The target was an Activator of Hsp90 ATPase homologue 1/2-like C-terminal domain-containing protein from Alphaproteobacteria.

Target sequence: MPVHHETLRLERDFLASPQQVFAAYLDTRARESWSAPSETAEVRILNEDVRTGGSEATMCGAKGDMRYRTEVRYHLVETDRLISFSETLLEGDAVLMAALITFEFFDAGSGGSKLVLTDQISSFVGPEGVEGHRTGFSQALDNLQGMLAS

Starting minibinder sequence: SSSELEEEEKRRLIEEIVELLREHISDDFAEIIRRMLEKANFSVNVLRDALDMVKKILKDGGGESPSELAKRVRHFFTFMYLLPLIFRRRR

Here is the predicted structure of the unmutated complex.
């Protein structure tokens, strides 16, 4: 079966400044609280080092039954401007996808900002992985936008 | 109210997804997905994208067994639950 590749692009406007959006996404406590896609999901970060050259590993899935693991390598982190990293998603020894993900934080004037997410994904389990990744990012960005609008 | 209309639309989208899964896969699988979607609190836009993807899986999967279709649907929803991981922290 061929690997399914796609470049996905999502954008969100914020009334908050680029600095505020960057800080809110780096605030680990708040991020875990508001970024979860559901109340039945749990994610436990085993380690993180959000800096150029750093890494991150997590366990995730349904509460009480975390069957998935992610492995992240941060390639470039520039305060208030850019976060770029690679990510793999695993179930046991099976690698389900790999992606290069880039977040860009732009000043939109008048105190606001624009976030652009570019997701260059390779799915090893069919096109469903690509669409699931897009849709999950869409939910996460909606949550972030909602949190910063209140 | 717009909040009431939004919640009504979410219920309609979930029901439509569930009915497709019941028809093409099974009652048990559809009920599992219904419970998941009702607890997940996804936005209307995400539910619309999920419905579109379920329709695509079922259309493209002509000739596949219900078990094979269920696996593909599960892969889609697995990725949706896991995407906030890039915003998460260690404890």
């Amino acid at each position: 079966m061929p690997v399914h590749h796609e470049t996905l692009r999502l954008e969100r406007d914020f009334l908050a400044s680029p600095q505020q959006v960057f800080a809110a996404y780096l605030d680990t406590r708040a991020r875990e609280s508001w970024s979860a896609p559901s109340e039945t999901a749990e994610v436990r970060i085993l380690n993180e080092d959000v800096r150029t050259g750093g890494s991150e590993a997590t366990m995730c899935g349904a509460k009480g039954d975390m069957r998935y693991r992610t492995e992240v390598r941060y390639h470039l982190v520039e305060t208030d401007r850019l976060i770029s990293f690679s990510e793999t998603l695993l179930e046991g020894d099976a690698v389900l996808m790999a992606a290069l993900i880039t977040f860009e934080f732009f000043d939109a004037g008048s105190g606001g900002s624009k976030l652009v997410l570019t997701d260059q994904i390779s799915s090893f389990v069919g096109p469903e992985g690509v669409e699931g990744h897009r849709t999950g990012f869409s939910q996460a960005l909606d949550n972030l936008q909602g949190m910063l609008a209140s | 109210s717009s909040s009431e209309l939004e919640e009504e639309e979410k219920r309609r989208l979930i029901e439509e997804i569930v009915e497709l899964l019941r028809e093409h896969i099974s009652d048990d699988f559809a009920e599992i997905i219904r419970r998941m979607l009702e607890k997940a609190n996804f936005s209307v836009n995400v539910l619309r994208d999920a419905l579109d993807m379920v329709k695509k899986i079922l259309k493209d999967g002509g000739g596949e067994s219900p078990s094979e279709l269920a696996k593909r649907v599960r892969h889609f929803f697995t990725f949706m639950y896991l995407l906030p991981l890039i915003f998460r922290r260690r404890r």

All structures and binding effects described here came from computation, not from experiment.

## Step 1: F79N and R91Y

The F79N, R91Y variant of the binder was predicted to lose much of its affinity. No reliable bound structure emerged for it. F79, in the binder's helix 4, had lain against a largely nonpolar target patch including L89, L96, M97 and V125, while the terminal R91 had no consistent partner. Burying a polar amide can be costly, but this step could not separate the two changes.

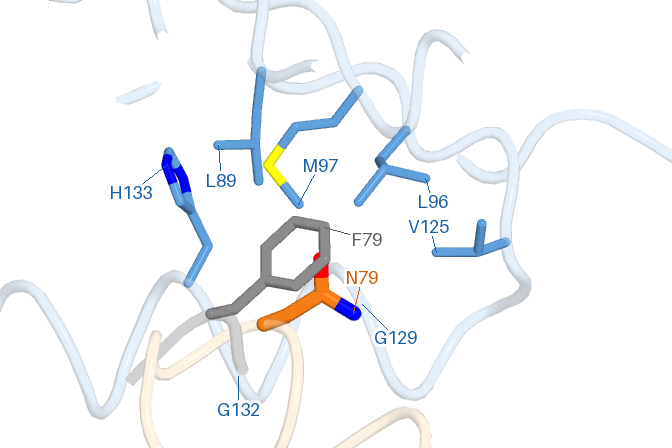
F79N is shown with target residues including L89, L96, M97 and V125, with the old side chain in gray, the new one in orange and the target's residues in blue. Only one of the repeated predictions is pictured each time, with dashes for its possible hydrogen bonds; the discussion ignores those that don't recur across predictions.

## Step 2: S43N

In this binder, S43N reduced predicted binding. Loop residue S43 had hydrogen-bonded to target D142 and, through the backbone, to Q139. Asparagine kept both bonds and added packing against Q139, although binder Y81 lost touch with target A41. The local contacts did not explain the decline.

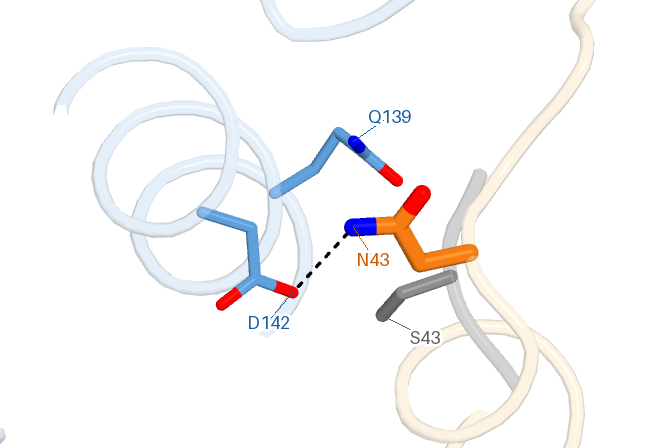
S43N is shown with target Q139 and D142.

## Step 3: F87Q and R89Q

Set against the template, still the starting design, the F87Q, R89Q variant was predicted to bind less well. In the binder's C-terminal loop, F87 had rested on target Y25 and A140, whereas R89 only grazed the surface. Neither glutamine found a lasting partner, and the binder shifted. Losing the aromatic ring was the likelier cause, though it was not tested alone.

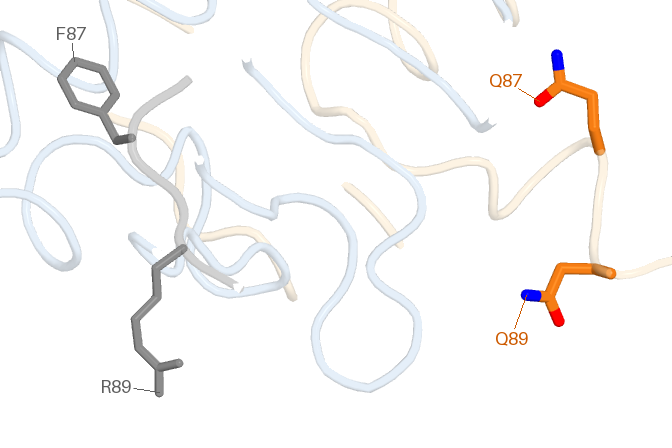
F87Q and R89Q are shown with the old binder laid onto the new pose and no target residue near enough to draw.

## Step 4: M80P

M80P made the binder bind the target worse in the model. M80, in helix 4, had packed against target T135, but proline only brushed P37, G132 and G136. The binder moved, and its Y81 left target A41. Proline lacks the amide hydrogen that a helix needs for regular hydrogen bonding, so it may have distorted the main binding helix as well as removing a contact.

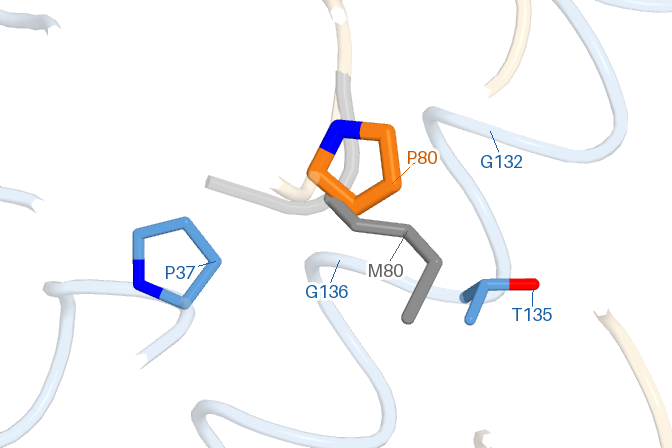
M80P is shown with target P37, G132, T135 and G136.

## Step 5: K39E

For predicted binding to the target, K39E was beneficial. The lysine, in helix 2, had simply leaned on target T40. With the binder in a shifted position, glutamate packed against and hydrogen-bonded to target S38 and T40, and also bonded to the backbone of the target's own E39 and T40. A carboxylate can accept hydrogen bonds from hydroxyls and backbone amides, which probably suited this loop. The variant became the template.

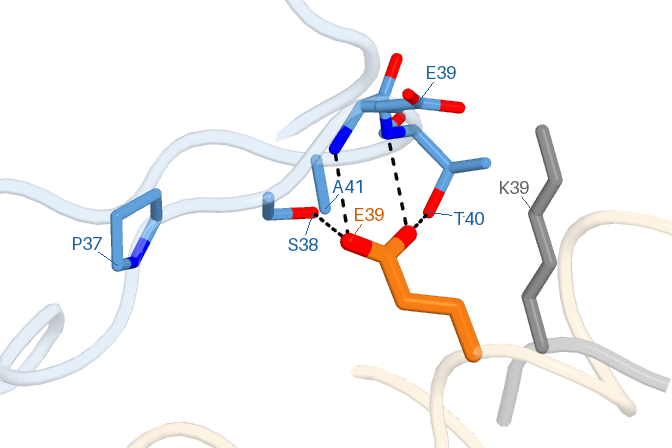
Binder K39E is shown with the target stretch from P37 to A41.

## Step 6: R91M

The R91M variant was predicted to suffer a large loss of affinity. The arginine at the binder's tip had only skimmed target R31, yet with methionine there the complex could not be modelled with confidence. So faint a contact did not account for the result. It did suggest that replacing R91, rather than F79, could have been enough to cause the loss in step 1.

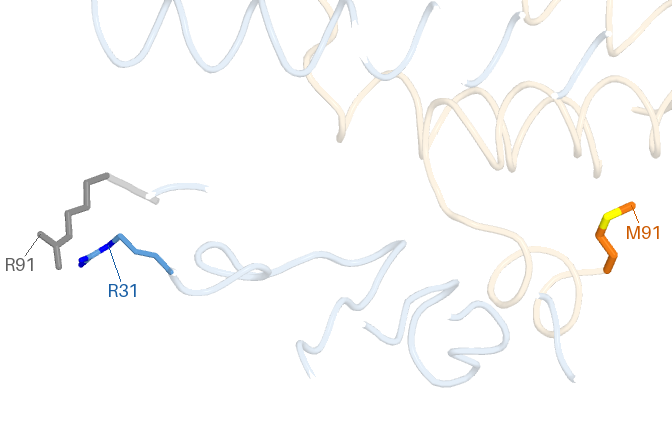
R91M is shown near target R31, with the variant laid onto the earlier design's pose.

## Step 7: P84S

In this binder, P84S boosted predicted binding. The proline, late in helix 4, had sat against target G136 and Q139. Serine kept the Q139 contact and made a backbone hydrogen bond to N143. Binder H75 also gained a hydrogen bond to target E91 and packing on L96, while a few contacts elsewhere lapsed. Releasing proline's constraint on the backbone may have let the helix settle more favorably. P84S joined K39E in the template.

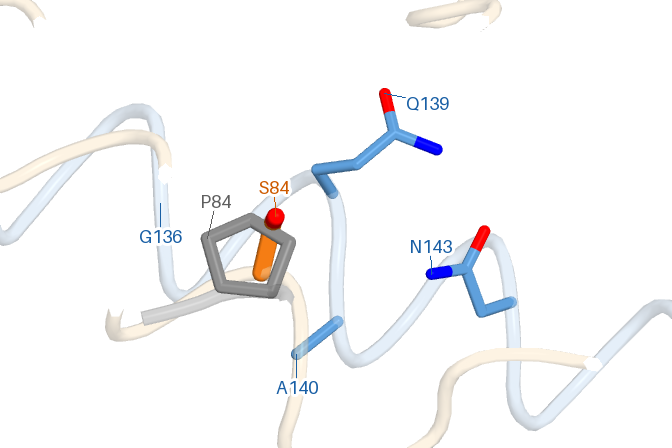
P84S is shown with target G136, Q139, A140 and N143.

## Step 8: S43H

Compared with the template, the S43H variant was about equal in predicted binding. Histidine preserved serine's hydrogen bonds to target Q139 and D142 and packed against both, while binder I86 lost contact with target Y25. Since this larger residue was tolerated, bulk alone seemed a poor explanation for the earlier result with asparagine. The template kept serine.

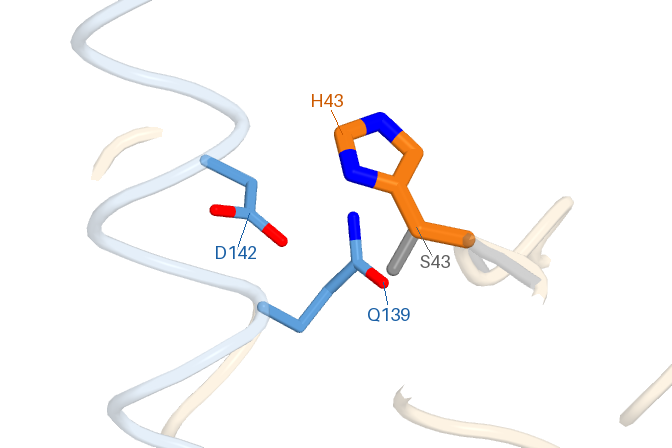
S43H is shown with target Q139 and D142.

## Step 9: R90Q

With R90Q, the binder was modelled to bind the target much as before. R90, in the C-terminal loop, had placed its positive charge near that of target R31. Neutral glutamine removed this pairing and made only glancing contact with R31, W34 and S35. Any repulsion had perhaps been weak, and the change was not kept.

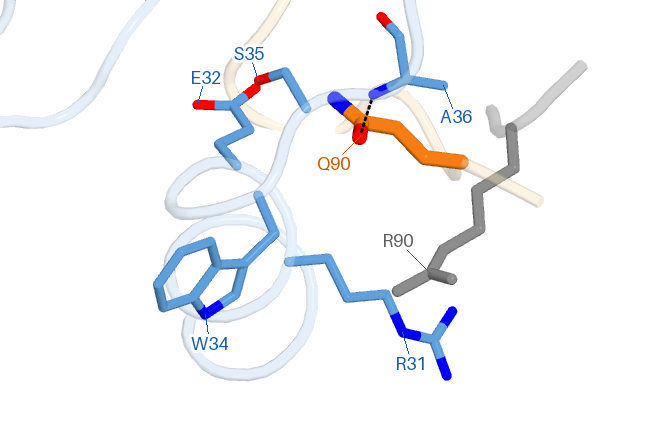
R90Q is shown with target residues including R31, W34 and S35.

## Step 10: M36N

For predicted binding, M36N was harmful. Both side chains, in helix 2, made only marginal contact with target T40, but the nearby binder E39 lost its packing on target S38. Asparagine is more polar than methionine and less at home in a helix, so the cost may have arisen within the binder's own fold.

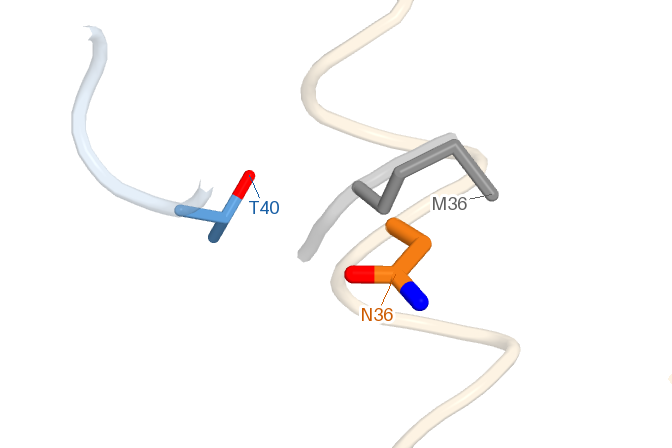
M36N is shown with target T40.

## Step 11: F76Y

The F76Y variant was predicted to keep roughly the same affinity. F76, in helix 4, had lain on target E131 and G132. Tyrosine retained these contacts, reached E128 and T135, and hydrogen-bonded to T135. A new hydrogen bond often does little more than replace one to water, which may be why it brought no clear gain. The template was unchanged.

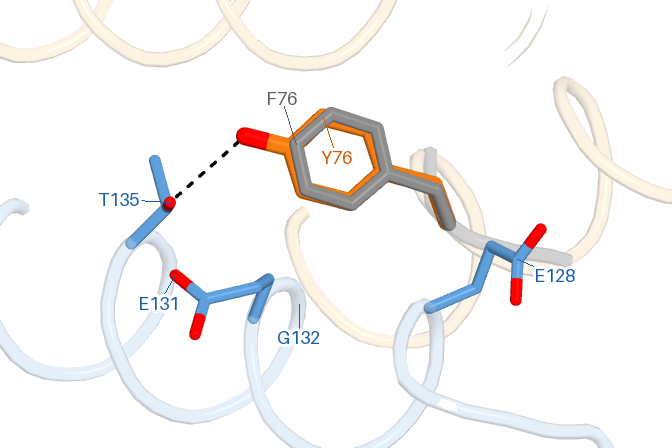
F76Y is shown with target E128, E131, G132 and T135.

## Step 12: T78I

In this binder, T78I did not appreciably alter predicted binding. Threonine, in helix 4, had packed on target Y68, and isoleucine extended that contact to C60, with small gains and losses elsewhere. Both side chains are beta-branched, and the site appeared to accept either a polar or a nonpolar one. Threonine stayed.

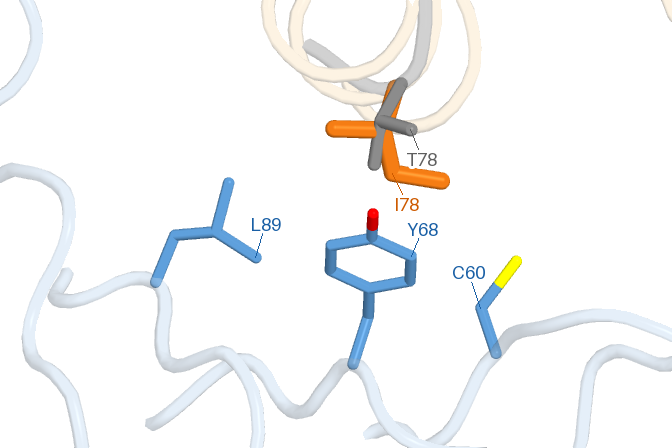
T78I is shown with target C60, Y68 and L89.

## Step 13: R72K and F79T

Set against the template, the R72K, F79T variant proved superior in predicted binding. Both changes lay in helix 4. Lysine still packed on target E128 but lacked arginine's salt bridge. Threonine kept contact with target M97, G132 and H133, giving up the ring's reach to L89, L96, V125 and G129. Binder E39 also lost hydrogen bonds to the target loop.

The gains appeared in the binder's C-terminal loop, where I86 met target A140 and F87 made a backbone hydrogen bond to T28. A smaller residue at 79 might have let this end seat better, but neither change could be credited alone. Phenylalanine there was evidently dispensable, and both changes entered the template.

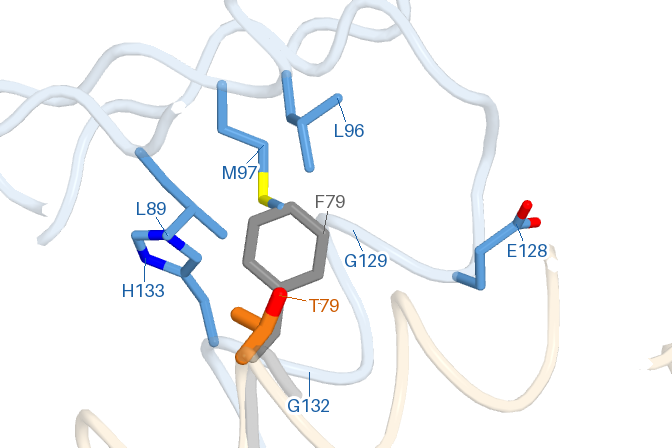
F79T is shown with target residues including L96, M97, G132 and H133.

## Step 14: V46T and L83A

Together, V46T and L83A left the binder's predicted grip on the target about the same. V46, in helix 3, had packed on target S138 and Q139. Threonine gave up S138 but hydrogen-bonded to Q139. In helix 4, alanine still touched leucine's partners, target H133, G136 and F137, suggesting that the helix lay close enough for a short side chain to reach. Binder S43 and H75 lost their hydrogen bonds to target D142 and E91, so gains and losses may have cancelled. Neither change was kept.

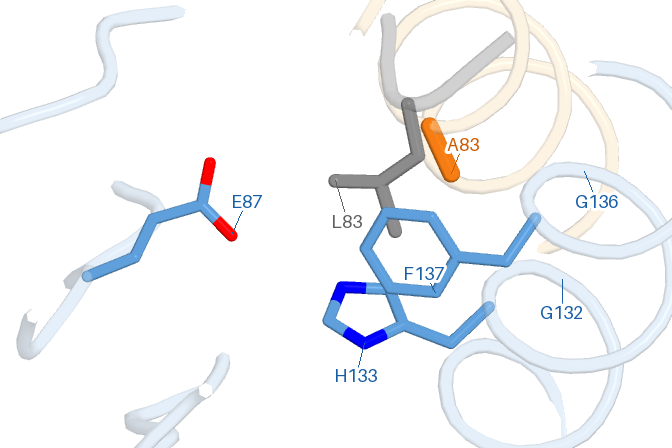
L83A is shown with target residues including H133, G136 and F137.

## Step 15: R90P

For predicted binding, R90P was of little consequence. Arginine had packed against the like-charged target R31, whereas proline just reached M147. Binder L85 gained contact with target W34, while F87 lost its bond to T28. As with glutamine, the result suggested that this loop position contributed little, and arginine remained.

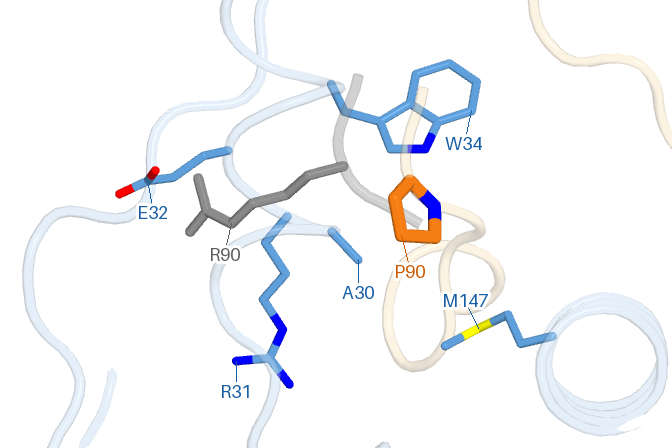
R90P is shown with target residues including R31, W34 and M147.

## Step 16: F76M and F87I

The F76M, F87I variant was predicted to lose affinity. Methionine at 76 touched target E128 and E131 but left G132 and T135. F87 had occupied a hydrophobic pocket formed by target A24, Y25, F103, L115, A140 and L144. Isoleucine no longer reached A24, F103 or L115, and the backbone hydrogen bond moved from T28 to N143. Poorer filling of the pocket would fit step 3 as well, although the loss of either ring could have been responsible here.

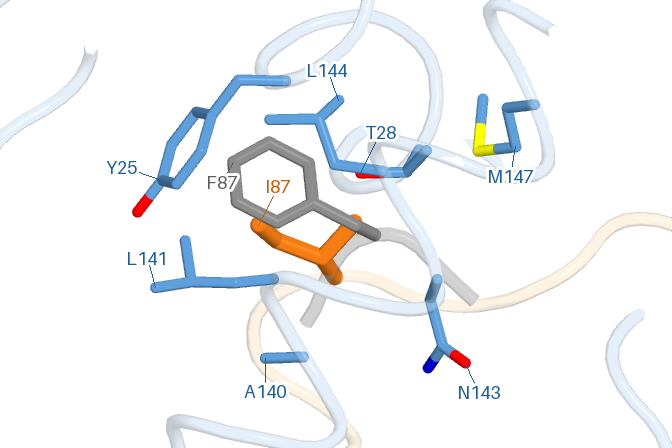
F87I is shown with target residues including Y25, T28, A140 and L144.

## What the target wanted

The best design came from step 13. It carried K39E, R72K, F79T and P84S, and its predicted binding was far better than that of the starting design.

Final sequence: SSSELEEEEKRRLIEEIVELLREHISDDFAEIIRRMLEEANFSVNVLRDALDMVKKILKDGGGESPSELAKKVRHFFTTMYLLSLIFRRRR

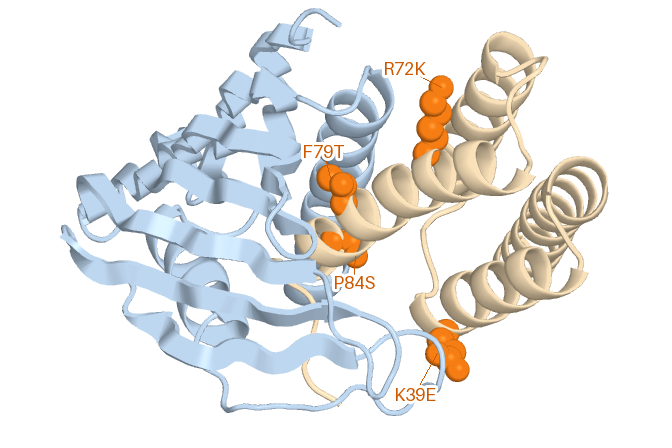
The final complex is shown with the target in pale blue, the binder in pale orange and the side chains that differ from the start as orange spheres.

The predictions favored an interface carried by the binder's helix 4 and the loop after it. Binder F76, T79, M80 and L83 lay along the target helix from E131 to F137, while I86 and F87 met the hydrophobic surface around target Y25, F103 and A140. Aromatic rings at 76 and 87 seemed preferable, though they were only ever removed alongside another change. Threonine served at 79 when paired with lysine at 72, and positions 46, 78, 83 and 90 tolerated the alternatives tried.

Among polar residues, the models favored glutamate over lysine at binder position 39, beside target S38, serine or histidine at 43, facing Q139 and D142, and serine at 84, near N143. They argued against proline at 80 or 84, asparagine at 36 or 43, and replacing the terminal R91, whose importance the contacts never explained. Extra contacts alone did not reliably improve predicted binding.